# Fitting a minibinder to a Bacteroidota DNA repair protein

A tryptophan in a loop marked one end of this site on a DNA repair protein from Bacteroidota. Beside it lay a hydrophobic patch and a strand with backbone available for pairing. A 64-residue minibinder was modelled against this surface. All structures and outcomes here were computed rather than measured, so every binding effect is a prediction.

Target sequence: MQKLKILKVQFDAQIAPYEVPAFRGAIAAKVPRDSVLYHNHDGEKLRYGYPLIQYKRIGRNPTIVCVGEGVDEIHKFFENKDWGVEISGRRLEMKIKDLDVKHLTMQVWDQDFYYRITNWLPLGAEAFREYLGMSTQEEQIRFLETKLIGNIISMAKGINWTIDKQIRVKIKEIESIKSIKFKQTKLLSFSLNFSTNVFIPHHLGLGRKAGFGHGIIRKQNNN

Starting binder: MVSEAQQEAVALYRFFSGDEGVALHIHIDGDRIAVELAEQSGPDDRRMAEALAERLMRQRRESR

Co-folded model of the target and the binder:
């Protein structure tokens, strides 16, 4: 098992769904350039791993979710005398509306948890072609379940958690599949319900671009 | 121009983020700040809540 510190800050401002990357850029511009977790640079240690500072839109509000070392790094933004940022040519004041700090036990349990994941990007270019080439929906679902397992392992690695038990994942329902464009490349974006024996914190991101508001996990009731 | 309520929220998160026995929730509405502390289960929960409340009150006085 692994203990995890998690901070969530929801700001009293409004952004559009497509403005999350601009929100990230605006926050990053107001912290020191040597701040590795904000700027994706660390000499040999590039930040290709799981994002410890994640930018999201929850409801209509810009929200930052920080885990582990990321919790301590967000104070660098709050050390500024001015919390105003510029997004899409307009000034927004990053006034705190809600702030949560929790300490959680991360473990593989002997029970199932139920989740909804939204705007999830499980497939890179090669995996996308492989997915489309599968002959049955059942094969496609099993492929996506493998990607969920891999995304959970990536999250665990990012928080220094070595998983020592078998992970189970079962997709319950696919709610939507959308094609989105990113830098001349099409990506498939999934929203779906699944169960797993891994506890995953509410609003944590999984998959590609989890730091930019994709793959948002929401806890569900098994009704 | 960061308000006192905003500054206090930051101070509280920094103080309590090191305390594994505490879940902290802060809600801010204008210049009002509301702070909630999650209780630990078991026979010592009342003492912990009281200790956390005293710590919070001390922190507010010292940060003014």
């Amino acid at each position: 098992m692994q203990k995890l510190k998690i901070l969530k800050v929801q700001f009293d401002a409004q952004i559009a769904p497509y403005e999350v990357p601009a929100f990230r850029g605006a926050i990053a511009a107001k912290v020191p350039r040597d701040s590795v977790l904000y700027h994706n640079h660390d000499g040999e240690k590039l930040r290709y791993g799981y994002p410890l500072i994640q930018y999201k839109r929850i409801g209509r509000n810009p929200t930052i979710v920080c885990v582990g070392e990321g919790v301590d790094e967000i104070h660098k933004f709050f050390e500024n005398k001015d919390w105003g940022v510029e997004i899409s040519g307009r000034r927004l004041e990053m006034k705190i509306k809600d702030l949560d700090v929790k300490h959680l036990t991360m473990q593989v349990w002997d029970q199932d948890f139920y989740y909804r994941i939204t705007n999830w990007l499980p497939l890179g270019a090669e995996a996308f072609r492989e997915y489309l080439g599968m002959s049955t929906q059942e094969e496609q679902i099993r492929f996506l379940e493998t990607k969920l397992i891999g995304n959970i392992i990536s999250m665990a690695k990012g928080i220094n958690w070595t998983i020592d038990k078998q992970i189970r994942v079962k997709i319950k329902e696919i709610e939507s599949i959308k094609s989105i464009k990113f830098k001349q490349t099409k990506l498939l974006s999934f929203s779906l319900n699944f169960s797993t024996n891994v506890f995953i914190p509410h609003h944590l991101g999984l998959g590609r671009k989890a730091g930019f508001g994709h793959g948002i996990i929401r806890k569900q009731n098994n009704n | 121009m960061v308000s006192e309520a905003q500054q206090e929220a930051v101070a509280l998160y920094r103080f309590f983020s090191g305390d594994e026995g505490v879940a902290l929730h802060i809600h801010i509405d204008g210049d009002r700040i509301a702070v909630e502390l999650a209780e630990q289960s078991g026979p010592d929960d009342r003492r912990m809540a009281e200790a956390l409340a005293e710590r919070l009150m001390r922190q507010r006085r010292e940060s003014r």

The binder's first helix lay across the patch, with its Y13 among the target's L7, V71, I74, L99 and V101. Its first strand paired with the target's K97 to V101. Each step made replacements in the running best, initially the starting binder.

## The paired strand and first helix

Step 1 combined V22T, L24M and I28Y. Binder V22 had hydrogen-bonded through its backbone to target H103, while L24 and I28 rested on target V101 and I96. The computed result was much weaker binding. No reliable pose emerged, so neither new contacts nor a culprit could be identified.

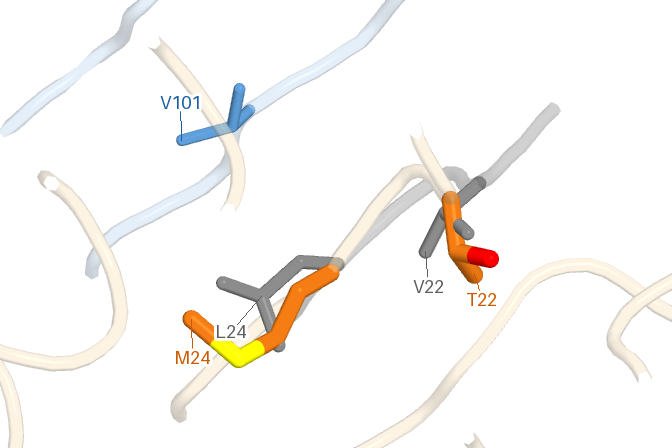
L24M and V22T near target V101, with old side chains gray, new ones orange and target residues blue. The close-ups each come from a single predicted structure, whose polar contacts are dashed; only those that persist from model to model count as bonds in the text.

Step 2 brought Q6E, V10Y and L24W. Q6 and V10 had both touched the target's tryptophan, W83, with Q6 also hydrogen-bonding to the backbone of target I96; L24 lay against target V101. Incorporating these was predicted to reduce affinity sharply. The pose was again uncertain. Two bulky aromatics may have crowded the interface.

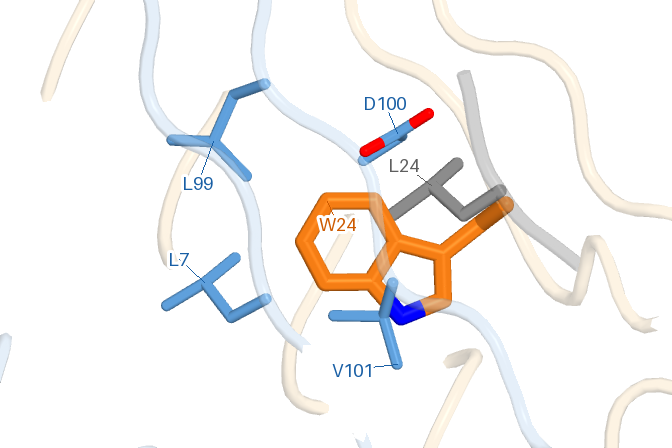
L24W beside target L7, L99, D100 and V101.

Step 3 tried V2I, R14A and S17T. On the target, V2 had touched W83, R14 had grazed H75, and S17's backbone had bonded to K5 and H103. This variant was modelled to engage the target far less strongly than the running best. I2 added target K81, A14 lost contact, and T17 exchanged the K5 bond for contact with target V71 and V101. These mixed changes did not explain so large a drop.

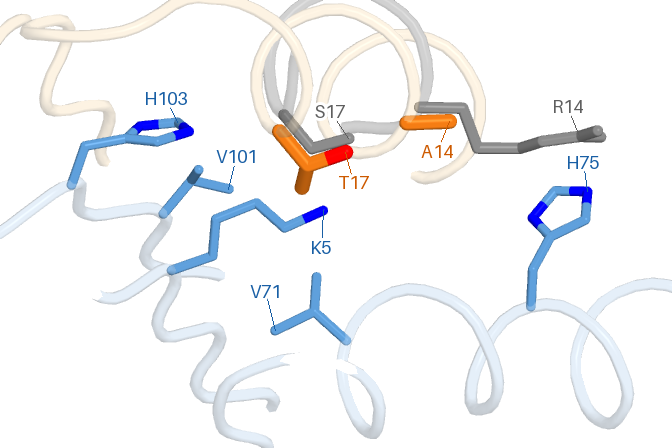
S17T and R14A with target K5, V71, H75, V101 and H103.

Step 4 was Y13S alone, replacing the ring that filled the hydrophobic patch and hydrogen-bonded to target V71's backbone. Binding was computed to be weaker. Serine made no lasting contact, the binder shifted, and its V2 and Q6 left target W83. The tyrosine probably served as an anchor that serine was too short to supply.

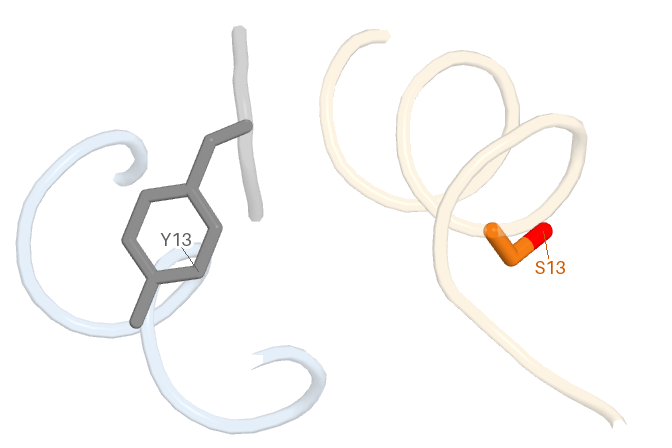
Y13S, with the old binder overlaid on the new pose.

## Around the central contacts

Step 5 made R55A in the second helix, where the arginine had no sustained target contact. The replacement was predicted to leave affinity about the same, and it was not kept. Alanine made no contact either. The pose shifted and binder Q6 traded hydrogen-bond partners, so gains and losses may have cancelled.

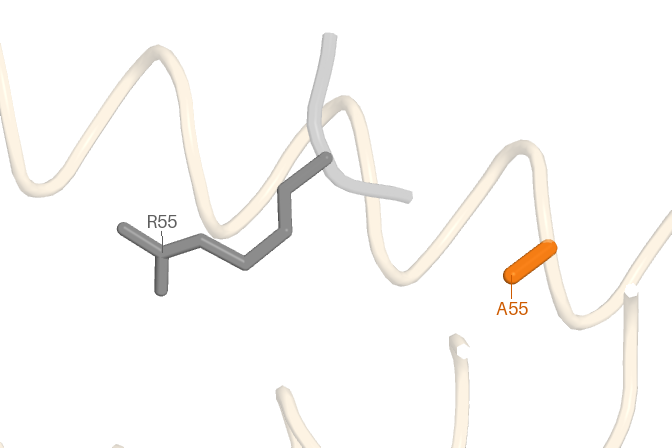
R55A, with the old binder overlaid on the new pose.

Step 6 joined R14E, E20A and I28L. The old residues had brushed target H75, touched target H103 and rested on target I96, respectively. The variant's modelled binding fell far below the running best's. E14 and L28 preserved their contacts, but A20 made none, and the binder's H25 and I26 lost side-chain packing on the target strand. That loosening may have mattered.

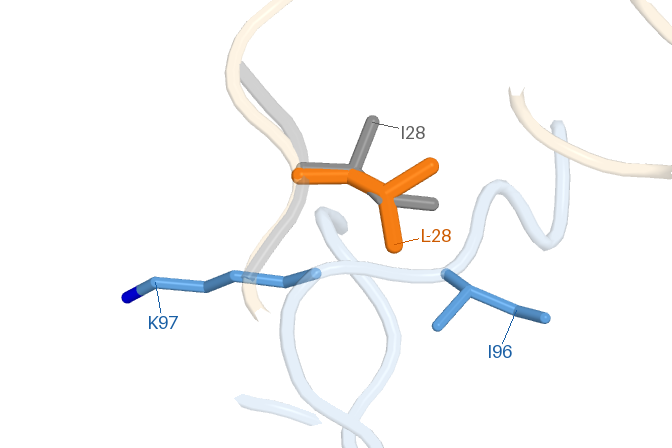
I28L next to target I96 and K97.

Step 7 was S17P, at the first-helix serine whose backbone bonded to target K5 and H103. The calculation gave much weaker binding. Proline made no stable contact, and the binder slid into a different strand pairing, with its A23 opposite target V101. The rigid ring probably distorted the end of the helix.

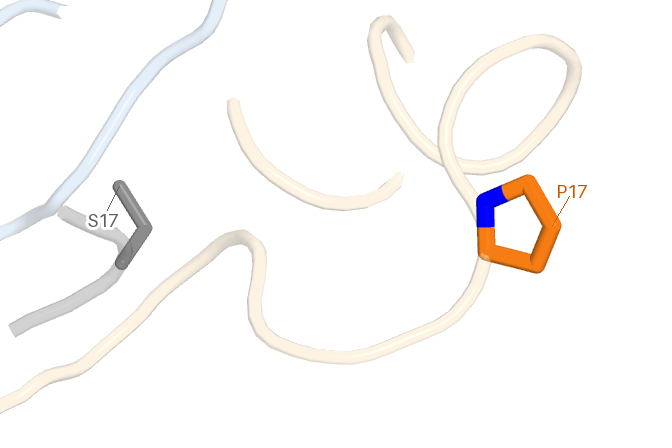
S17P, with the old binder overlaid on the new pose.

Step 8 introduced E20N, L24V and I26F, whose predecessors had touched target H103, V101 and L99, respectively. Incorporating them was expected to reduce affinity. V24 and F26 kept their pairing and packing, but N20 only skimmed H103, and binder Y13 and S17 lost hydrogen bonds. The resized strand side chains may have nudged the helix.

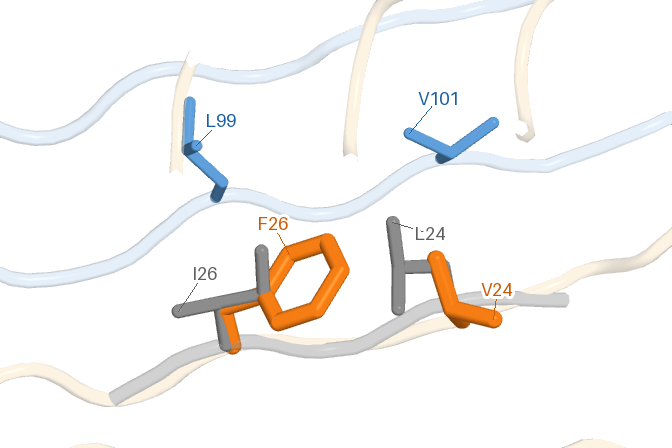
L24V and I26F against target L99 and V101.

## The second helix and the loops

Step 9 made L52D, at a second-helix leucine with no persistent target contact. This variant was predicted to engage the target more strongly and became the running best. D52 made no contact either, but binder Y13 reached target F78, and binder D19 and Q40 reached target H103, while Y13 and H25 each lost a hydrogen bond. The effect was presumably indirect, perhaps through how the binder's fold settled.

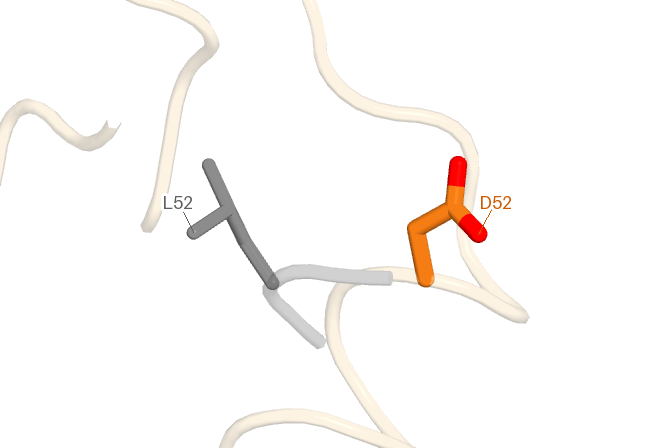
L52D, with the old binder overlaid on the new pose.

Step 10 added D19L, R46K and R60F. D19's backbone had bonded to target H103; neither arginine had held a contact. Computed binding was tighter, and all three were carried forward. L19 kept the backbone bond, while K46 and F60 stayed clear of the target. Elsewhere, binder P43 met target F113 and binder D45 formed a salt bridge with target K102. Better seating of that loop may have helped, though no single replacement could be credited.

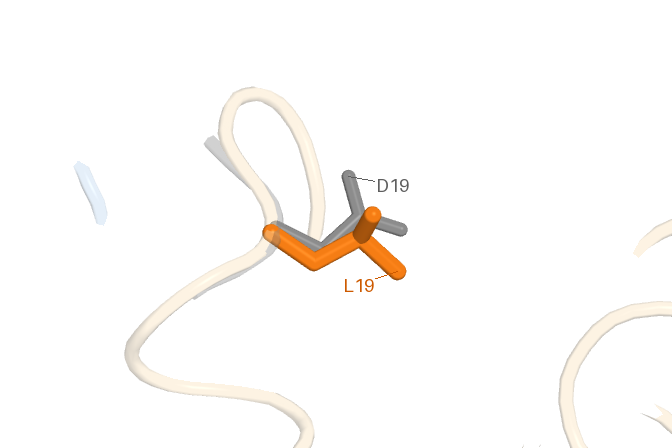
The binder's D19L replacement in close-up.

## Along the target strand

Step 11 combined F16I, S17T and L24N. F16 had grazed target V101 and H103, S17's backbone had bonded to H103, and L24 had lain against V101. Together the replacements were predicted to reduce affinity. All three new residues touched V101, but binder Y13 lost its contact with target H75. Crowding around the valine, or a polar asparagine against it, could have been the cost.

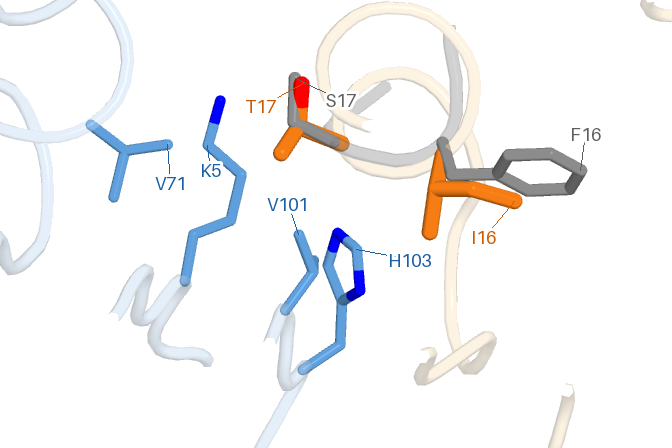
S17T and F16I near target K5, V71, V101 and H103.

Step 12 tested F16Y, at the same ring that lightly touched target V101 and H103. The variant was modelled to bind less strongly than the running best. Tyrosine made the same faint contacts, which left the decline unexplained.

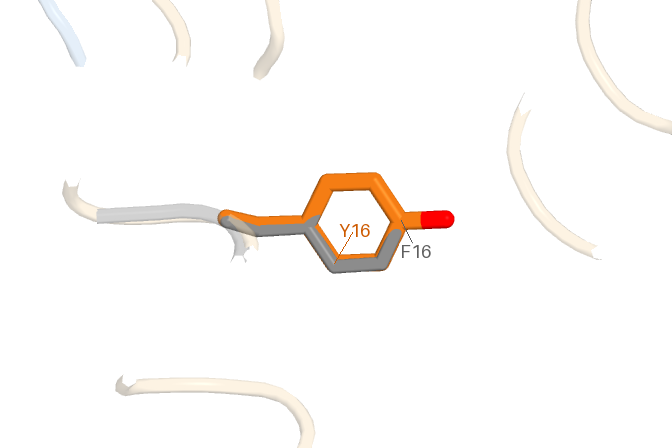
The binder's F16Y replacement in close-up.

Step 13 brought V2G, H25N and G42V. On the target, V2 had touched W83, H25 had lain over D98 and D100, and G42 had skimmed L104 and W109. Much weaker binding was computed. V42 settled against target W109 and F199, but G2 hardly reached W83, N25 made only hydrogen bonds, and binder L24 came off target V101. Lost packing probably outweighed the gain.

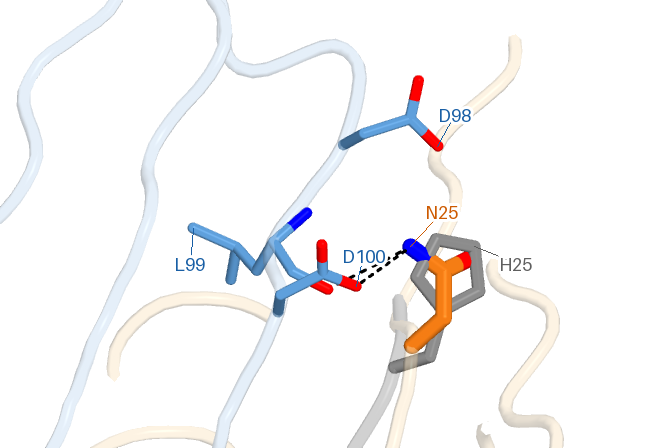
H25N beside target D98, L99 and D100.

Step 14 made L19P, I26V and D52L, the last restoring the original leucine. L19 had bonded to target H103, I26 had rested on target L99, and D52 had no contact. Affinity was predicted to fall. V26 kept its contacts and L52 made none, but the backbone bonds from binder positions 17, 19 and 22 to H103 all vanished. Proline may have bent the loop, and undoing L52D may also have contributed.

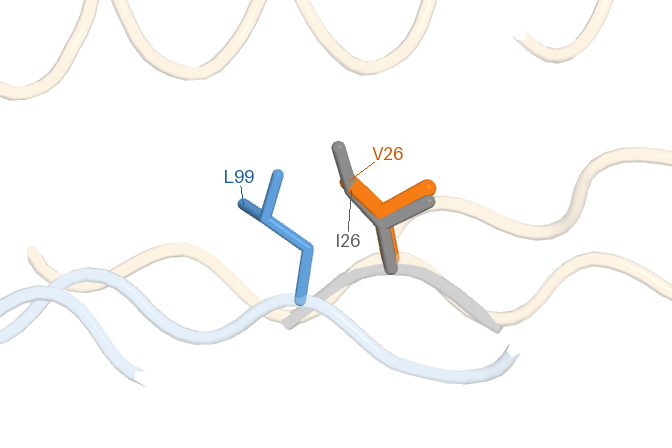
I26V against target L99.

Step 15 was E20K, at a glutamate that by then formed a salt bridge with target K3. The variant was predicted to engage the target less strongly than the running best. K20 lost that partner and only brushed target H103. Charge repulsion between the lysines was a likely cause.

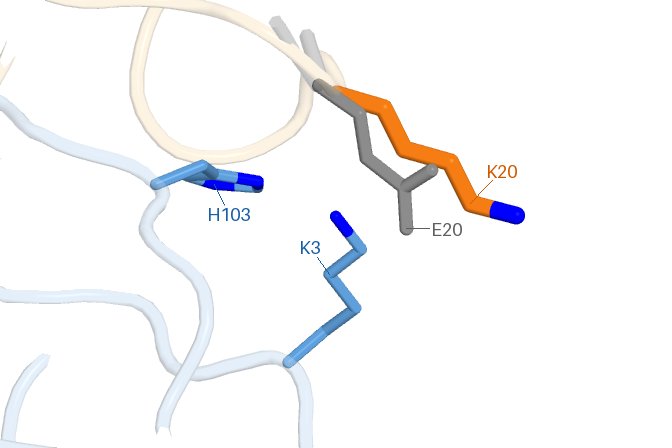
E20K with target K3 and H103.

## The whole interface

The best design came from step 10 and carried D19L, R46K, L52D and R60F. Its modelled interface was confident, and its predicted binding was far better than the starting binder's.

Final binder: MVSEAQQEAVALYRFFSGLEGVALHIHIDGDRIAVELAEQSGPDDKRMAEADAERLMRQFRESR

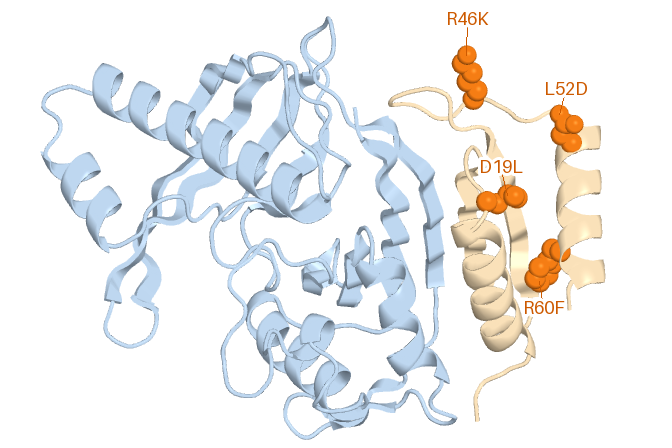
The final complex, with the target pale blue, the binder pale orange and side chains that differ from the start as orange spheres.

The predictions favor a large side chain such as tyrosine at binder position 13, filling the patch around target L7, I74, F78 and L99. They favor keeping V2, Q6 and V10 around target W83, and aliphatic L24, I26 and I28 along the paired strand, although these were only changed in combinations. Target H103 appears to want binder backbone from positions 17, 19 and 22, while target K3 and K102 suit acidic partners at binder positions 20 and 45. Away from the interface, aspartate is favored over leucine at binder position 52. On the binder, the predictions argue against serine at 13, tyrosine at 16, proline at 17 and lysine at 20.